Researcher: The target is a YtkA-like domain-containing protein from Pseudomonadota: MKPFWLLAAMATLLTAPLAAQAEDHTGHTMPGMNHGADPHASHGQTGMFMRTVEVDGIAVTFHVMPTTPDMDHGGTHNLMVKFAQGGGEVMPTGANSKVIHPGDVEESHMLMKMGGWWMAGYDLSAQGAHQIMVLFMTDDGAKHFTGIWYPNEP

The starting minibinder is: QILESMSDEDLVRLFSALNNAYQEKKKKGGSGDSSFDSEVADMSLKELQKAADKIFDILYRRSRQ

This is the structural model for those sequences.
């Protein structure tokens, strides 16, 4: 069965939901993020970036790393996301990501599950703040949204 | 338009099916037979991504309301 007309019609109707989300509705702001008081903050110069936020009792860890020949998922950087709750790993039933780049340019990728990480490649080299967002579903049927700014808040 | 008429519960189930299909295509195929799996099995990676993106936007907007 090939219901492409159904999905194609849906694709054309949602191109304008726009920056109506200019308000931060991830539900959890990122002002509580540390300044990287970690004495190893200089290792971030090799491209290591990590931020953990909490949504609905779930800890969501974002890793951003430059693409290397050994880890190339299409882009200048790899986004890697992990989910945990109550000291245990949480495995979403599905996860998608979106990045709003400087200049309001949107890039979206479904996250590929690789072990305990959910990964996609993104072009994050542009100067400015990139808003990284994740939608994920838990096995109770709930949906969760969260996000961070990379490399810094605007 | 048709995604917009779907309930949040059905959008979540469809999103999960799109994700399953995506993971299986990255692993060189697979099998699945859930309420939506057969309808999405023939979708390309680009089509899966576009559909998931639209569901993301709908659910995000609804969560603000």
């Amino acid at each position: 069965m090939k219901p492409f007309w159904l999905l194609a019609a849906m694709a054309t109707l949602l191109t304008a939901p726009l920056a109506a989300q200019a308000e931060d509705h991830t539900g959890h702001t990122m002002p509580g993020m540390n300044h990287g008081a970690d004495p190893h903050a200089s290792h971030g110069q090799t491209g290591m970036f990590m931020r953990t936020v909490e949504v609905d009792g779930i800890a969501v860890t974002f890793h951003v790393m430059p693409t290397t020949p050994d880890m190339d998922h299409g882009g200048t950087h790899n986004l890697m996301v992990k989910f945990a709750q109550g000291g245990g790993e949480v495995m979403p039933t599905g996860a998608n990501s979106k990045v709003i780049h400087p200049g309001d340019v949107e890039e979206s990728h479904m996250l590929m599950k690789m072990g305990g990480w959910w990964m996609a490649g993104y072009d994050l080299s542009a100067q400015g703040a990139h808003q990284i967002m994740v939608l994920f579903m838990t096995d109770d049927g709930a949906k969760h949204f969260t996000g961070i700014w990379y490399p810094n808040e605007p | 338009q048709i995604l917009e008429s779907m309930s949040d519960e059905d959008l979540v189930r469809l999103f999960s099916a799109l994700n399953n299909a995506y993971q299986e295509k990255k692993k060189k195929g697979g099998s699945g037979d859930s309420s939506f799996d057969s309808e999405v099995a023939d979708m390309s990676l680009k089509e899966l991504q576009k559909a998931a993106d639209k569901i993301f936007d709908i659910l995000y907007r609804r969560s603000r309301q």

How does it sit?

Modeller: All structures and outcomes here come from calculation, not experiment. Two helices lie across the target's strands. On the first, F15 rests against target G94, A95, N96, L135 and M137, while Y22, Q23 and K26 gather around target M112. On the second, F56 covers target K98, M133, V134, L135 and F145, and Q49 hydrogen-bonds to target N96 and M110. Binder D8 and D57 form salt bridges with target K143 and K98, respectively.

Researcher: Is a mutant with F15L, L18Q, D53Y and R64S a poorer binder than the start?

Modeller: Yes, far poorer in prediction, with no reliable pose. Leucine may underfill the site of the F15 ring, but the mutations cannot be separated. Binder L18 and D53 only graze the target beforehand, and R64 has no lasting contact.

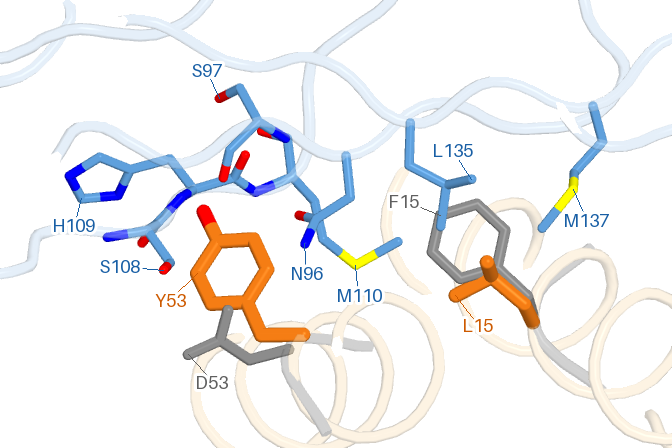
F15L and D53Y near target N96, S108 and L135, with old side chains gray, new ones orange and target residues blue. In every panel, a dashed line is a polar contact in that particular model; a bond that most other predictions lack is treated as absent in the text.

Researcher: Any binding benefit from K54E?

Modeller: No predicted benefit or harm. The second helix loses only a glancing contact with target L13, so the charge here seems unimportant. The start remains the incumbent.

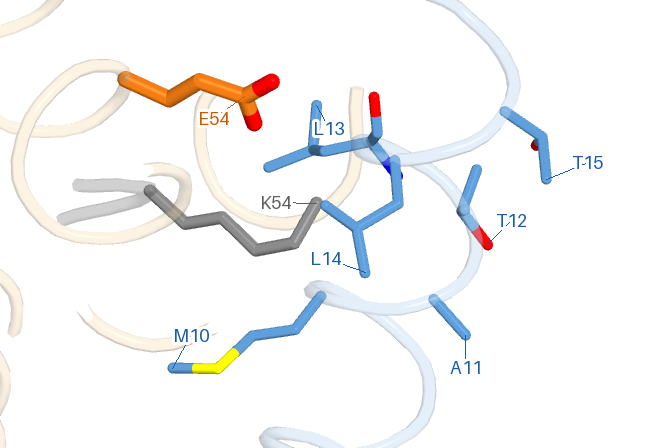
K54E beside target L13 and L14.

Researcher: Do N20H, Y60D and R64I make a weaker or stronger partner?

Modeller: Weaker, it appears, and the placement is uncertain. Binder Y60 lies against target F145, and aspartate would replace that aromatic contact with a charge. That is a plausible cause, since N20 and R64 contribute little contact.

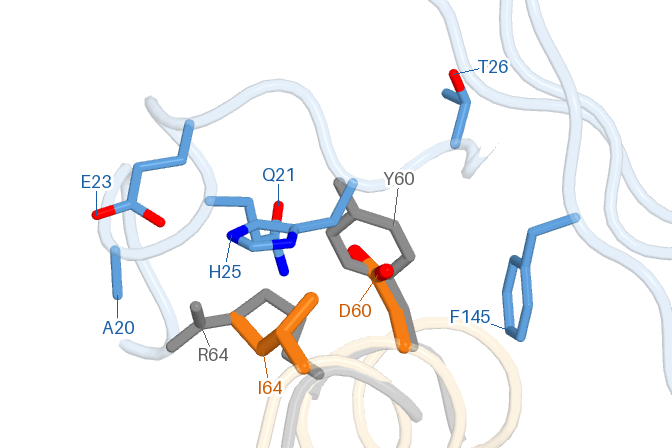
Y60D and R64I with target H25, T26 and F145.

Researcher: Does a mutant with F56L, I58T, Y60R and R64L retain less affinity?

Modeller: Yes, much less is predicted, and no dependable pose emerges. Binder I58 and R64 lie off the interface, but F56 and Y60 both meet target F145. Removing those rings probably strips cover from a hydrophobic patch.

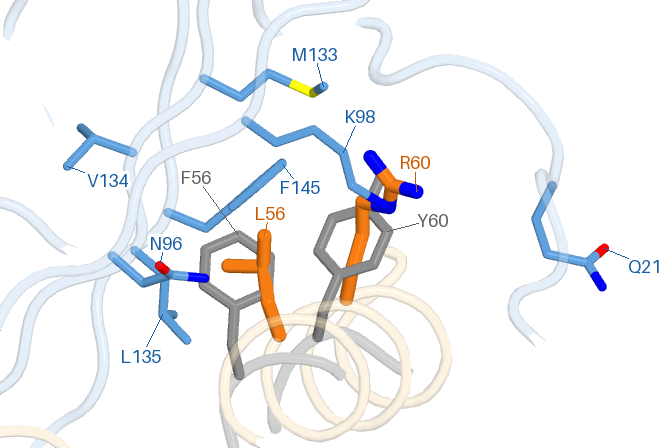
F56L and Y60R near target K98, L135 and F145.

Researcher: Were the binder to carry D8Y, Q23M, K26Q and F56I, how would it fare?

Modeller: Likely far worse, with no trustworthy placement. Tyrosine cannot keep the salt bridge to target K143, methionine cannot keep Q23's hydrogen bonds to the backbone of target L111 and K113, and the F56 ring goes too. Any of these could matter.

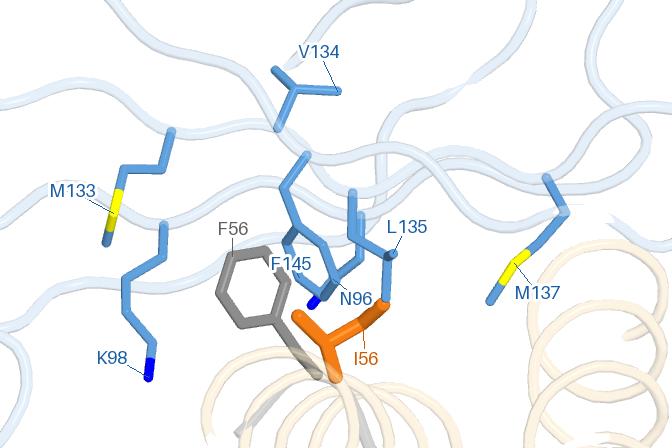
F56I among target M133, L135 and F145.

Researcher: Is D57P a poorer binder?

Modeller: Yes, far poorer by prediction, without a credible pose. Proline removes the charge that pairs with target K98, and it lacks the backbone NH a helix needs. Either the lost bridge or distortion beside binder F56 could be responsible.

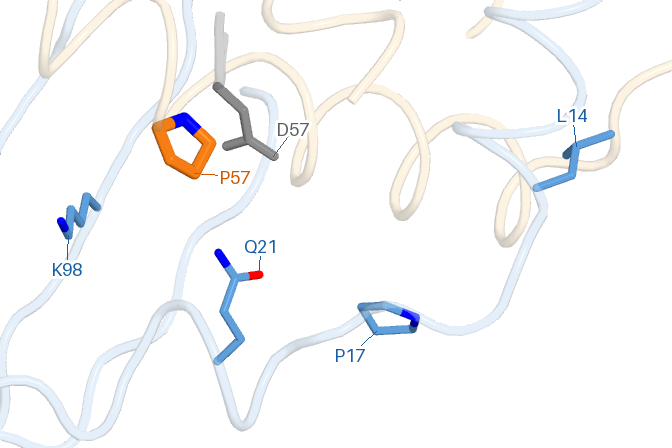
D57P with target Q21 and K98.

Researcher: Any benefit from A52N?

Modeller: Yes, a predicted benefit, making this the incumbent. Asparagine touches target M110 just as alanine does, but the pose shifts and binder S16 now nestles against target T93. The gain may come from that reseating.

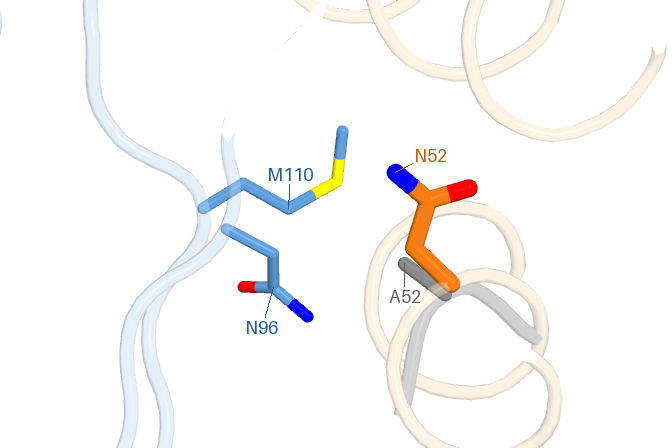
A52N beside target N96 and M110.

Researcher: Weaker or stronger with L14F, K26A, S34P and S38P added?

Modeller: Stronger, it appears, so all four carry forward. Binder A26 still reaches target M112, the others make no lasting contact, and the pose moves again. Prolines might stiffen the connecting loop, but the contacts do not explain the gain.

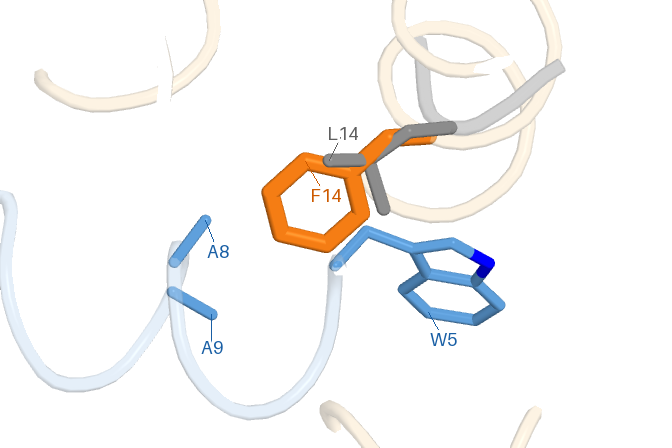
L14F with target W5, A8 and A9.

Researcher: Does the incumbent retain less affinity with F15W, E39P and K50A?

Modeller: Yes, far less is expected, and its position is unresolved. Binder E39 and K50 are away from the target, so tryptophan crowding the F15 site is one reading. A proline at 39 could also disturb the loop.

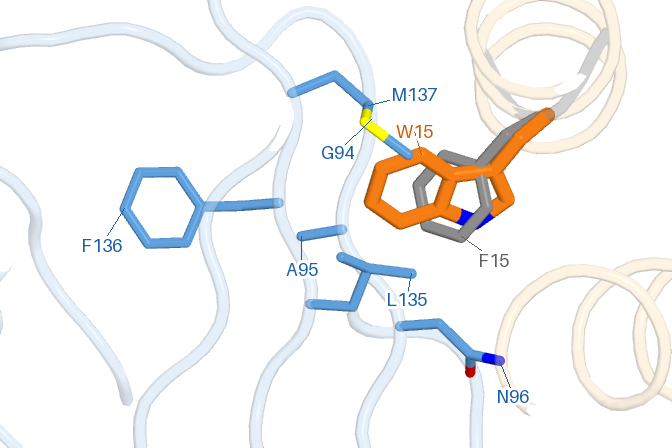
F15W against target G94, N96, L135 and M137.

Researcher: How would the binder fare with L3I?

Modeller: Likely on par with the incumbent, which stays. The pose shifts, but neither side chain at this N-terminal position stays in touch with the target.

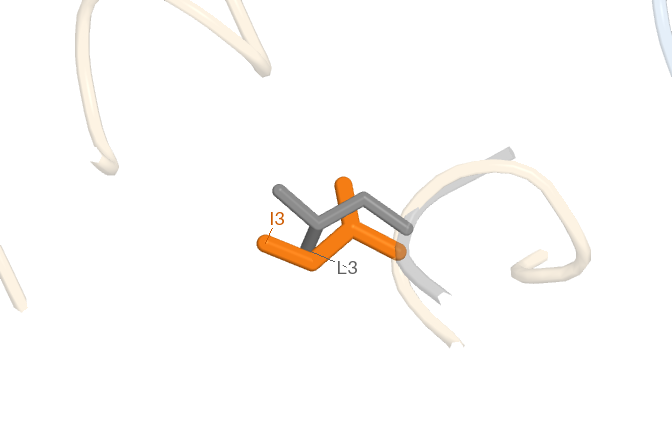
L3I, with no target residue near enough to draw.

Researcher: Is L3F a poorer binder?

Modeller: Yes, predicted to be poorer. Position 3 still makes no lasting contact, yet the pose shifts and binder Q49 loses its hydrogen bonds to target N96 and the M110 backbone. The bulkier ring may act indirectly, through the binder's own packing.

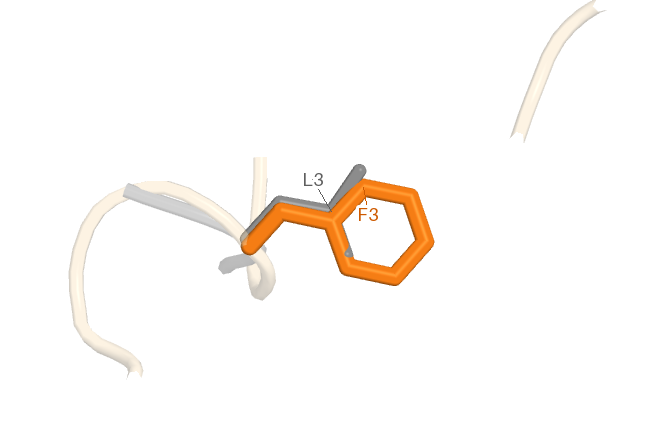
L3F, with no target residue in range.

Researcher: Any benefit from Q23I, E39W and M43Y?

Modeller: None. The set is a large predicted liability, leaving no convincing pose. Isoleucine cannot make Q23's side-chain hydrogen bonds to the backbone of target L111 and K113. The other two mutations sit in the loop, off the interface, though their bulk might also hurt.

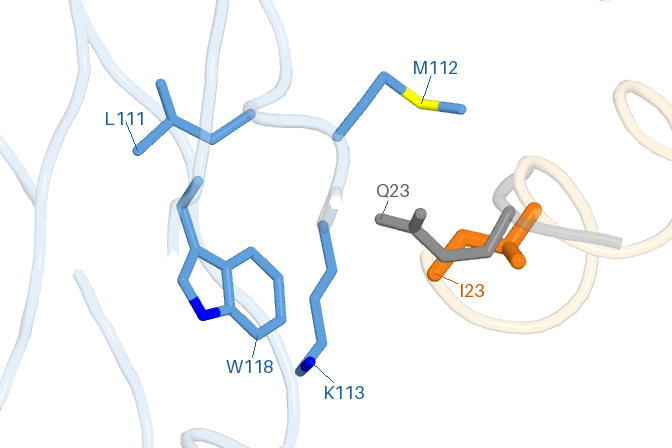
Q23I beside target L111, M112 and K113.

Researcher: Do S16V, N19S and K27A make a weaker or stronger partner?

Modeller: Stronger, by prediction, and this becomes the incumbent. Binder V16 gives up a hydrogen bond to target T93 but packs against both T93 and M137. S19 lets go of target M110 while keeping the G94 contact and a hydrogen bond to the A95 backbone. A27, like K27, stays clear. Binder N52 also reaches target N96, and V12 leaves target G141. Added nonpolar packing may help, though no mutation is isolated.

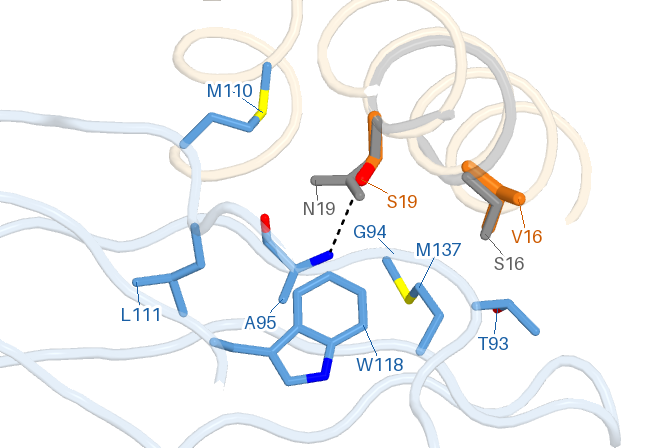
S16V and N19S near target T93, G94, A95 and M137.

Researcher: Does V12L retain less affinity?

Modeller: Yes, far less in the model. Leucine still meets target M137 and K143, but binder S19 loses target G94 and A95, and Q49 loses its bond to target N96. New contacts, from binder N52 to target N96 and D53 to target S108, do not compensate. The longer side chain may prop the first helix away.

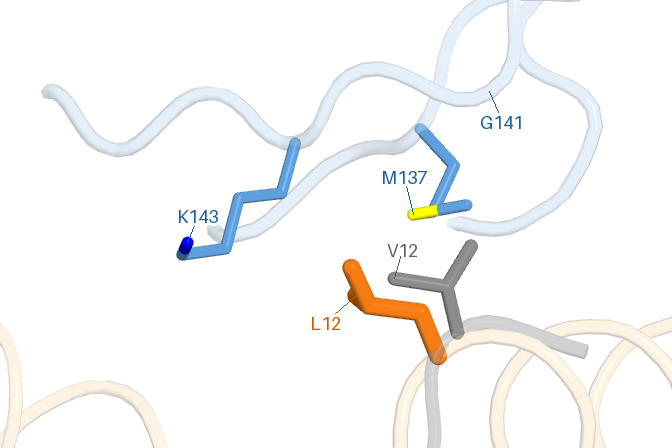
V12L beside target M137, G141 and K143.

Researcher: How would it fare with F15M, Q23R, D53N and F56L?

Modeller: Likely far worse, with no reliable placement. Both central rings go, probably leaving the surface around target L135 poorly filled. The mutant also alters the residues that hydrogen-bond to the target's L111 and K113 backbone and to its N96, so blame is uncertain.

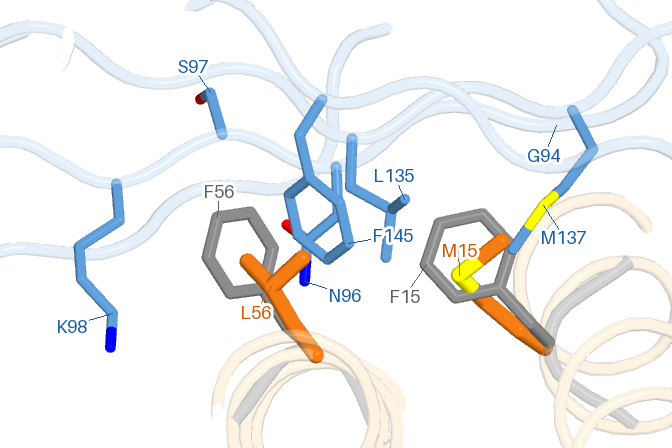
F15M and F56L around target N96, L135 and F145.

Researcher: Is a mutant with I2E, Q23N and D53N a poorer binder?

Modeller: No, it is predicted to be equivalent, and the incumbent stays. Binder N23 keeps target M112 and the K113 backbone bond, though not the L111 bond. N53 still bonds to target N96 and adds contact with S108, while position 2 stays clear. As the pose shifts, binder Q49 loses its hydrogen bonds and N52's backbone gains one to target N96. These exchanges may roughly cancel.

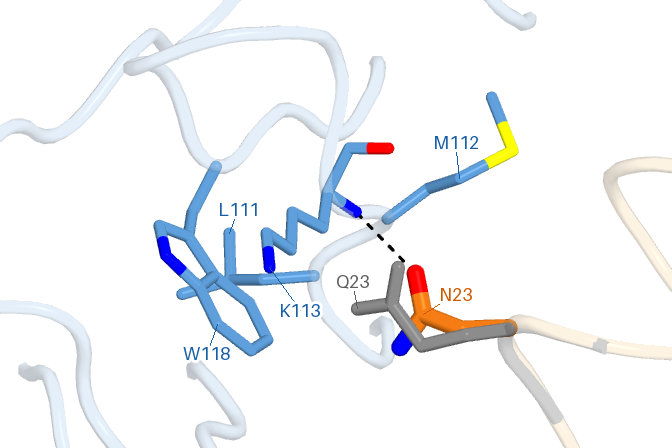
Q23N beside target L111, M112 and K113.

Researcher: Which design is best overall?

Modeller: The one carrying L14F, S16V, N19S, K26A, K27A, S34P, S38P and A52N. It is predicted to bind far better than the start, with a confidently modelled interface: QILESMSDEDLVRFFVALSNAYQEKAAKGGSGDPSFDPEVADMSLKELQKANDKIFDILYRRSRQ

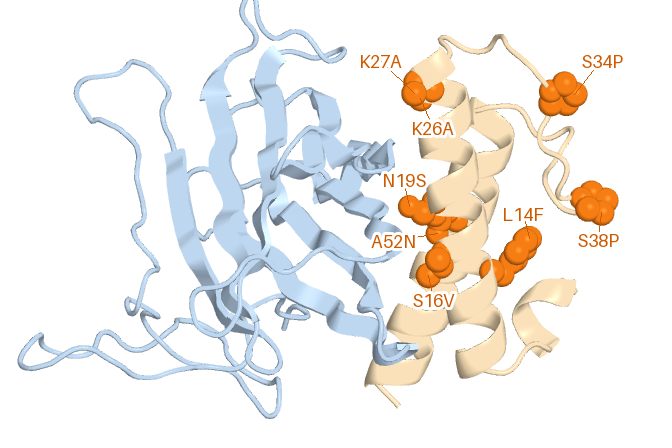
The final complex, with the target pale blue, the binder pale orange and mutated side chains as orange spheres.

Researcher: What does this target want from a binder?

Modeller: The predictions favor phenylalanine at binder 15 and 56, flanking target L135, and tyrosine at 60 against target F145. Every mutant replacing these fares worse, though always alongside other mutations. Near target M137, they favor compact nonpolar side chains, with valine at 12 and 16, and a small polar serine at 19.

Around that core, they favor an amide at 23 for the target's backbone, polar residues at 49, 52 and 53 near target N96, and keeping the aspartates at 8 and 57 opposite the target's lysines. Avoid proline at 57, leucine at 12 and phenylalanine at 3, each of which lowers predicted binding on its own.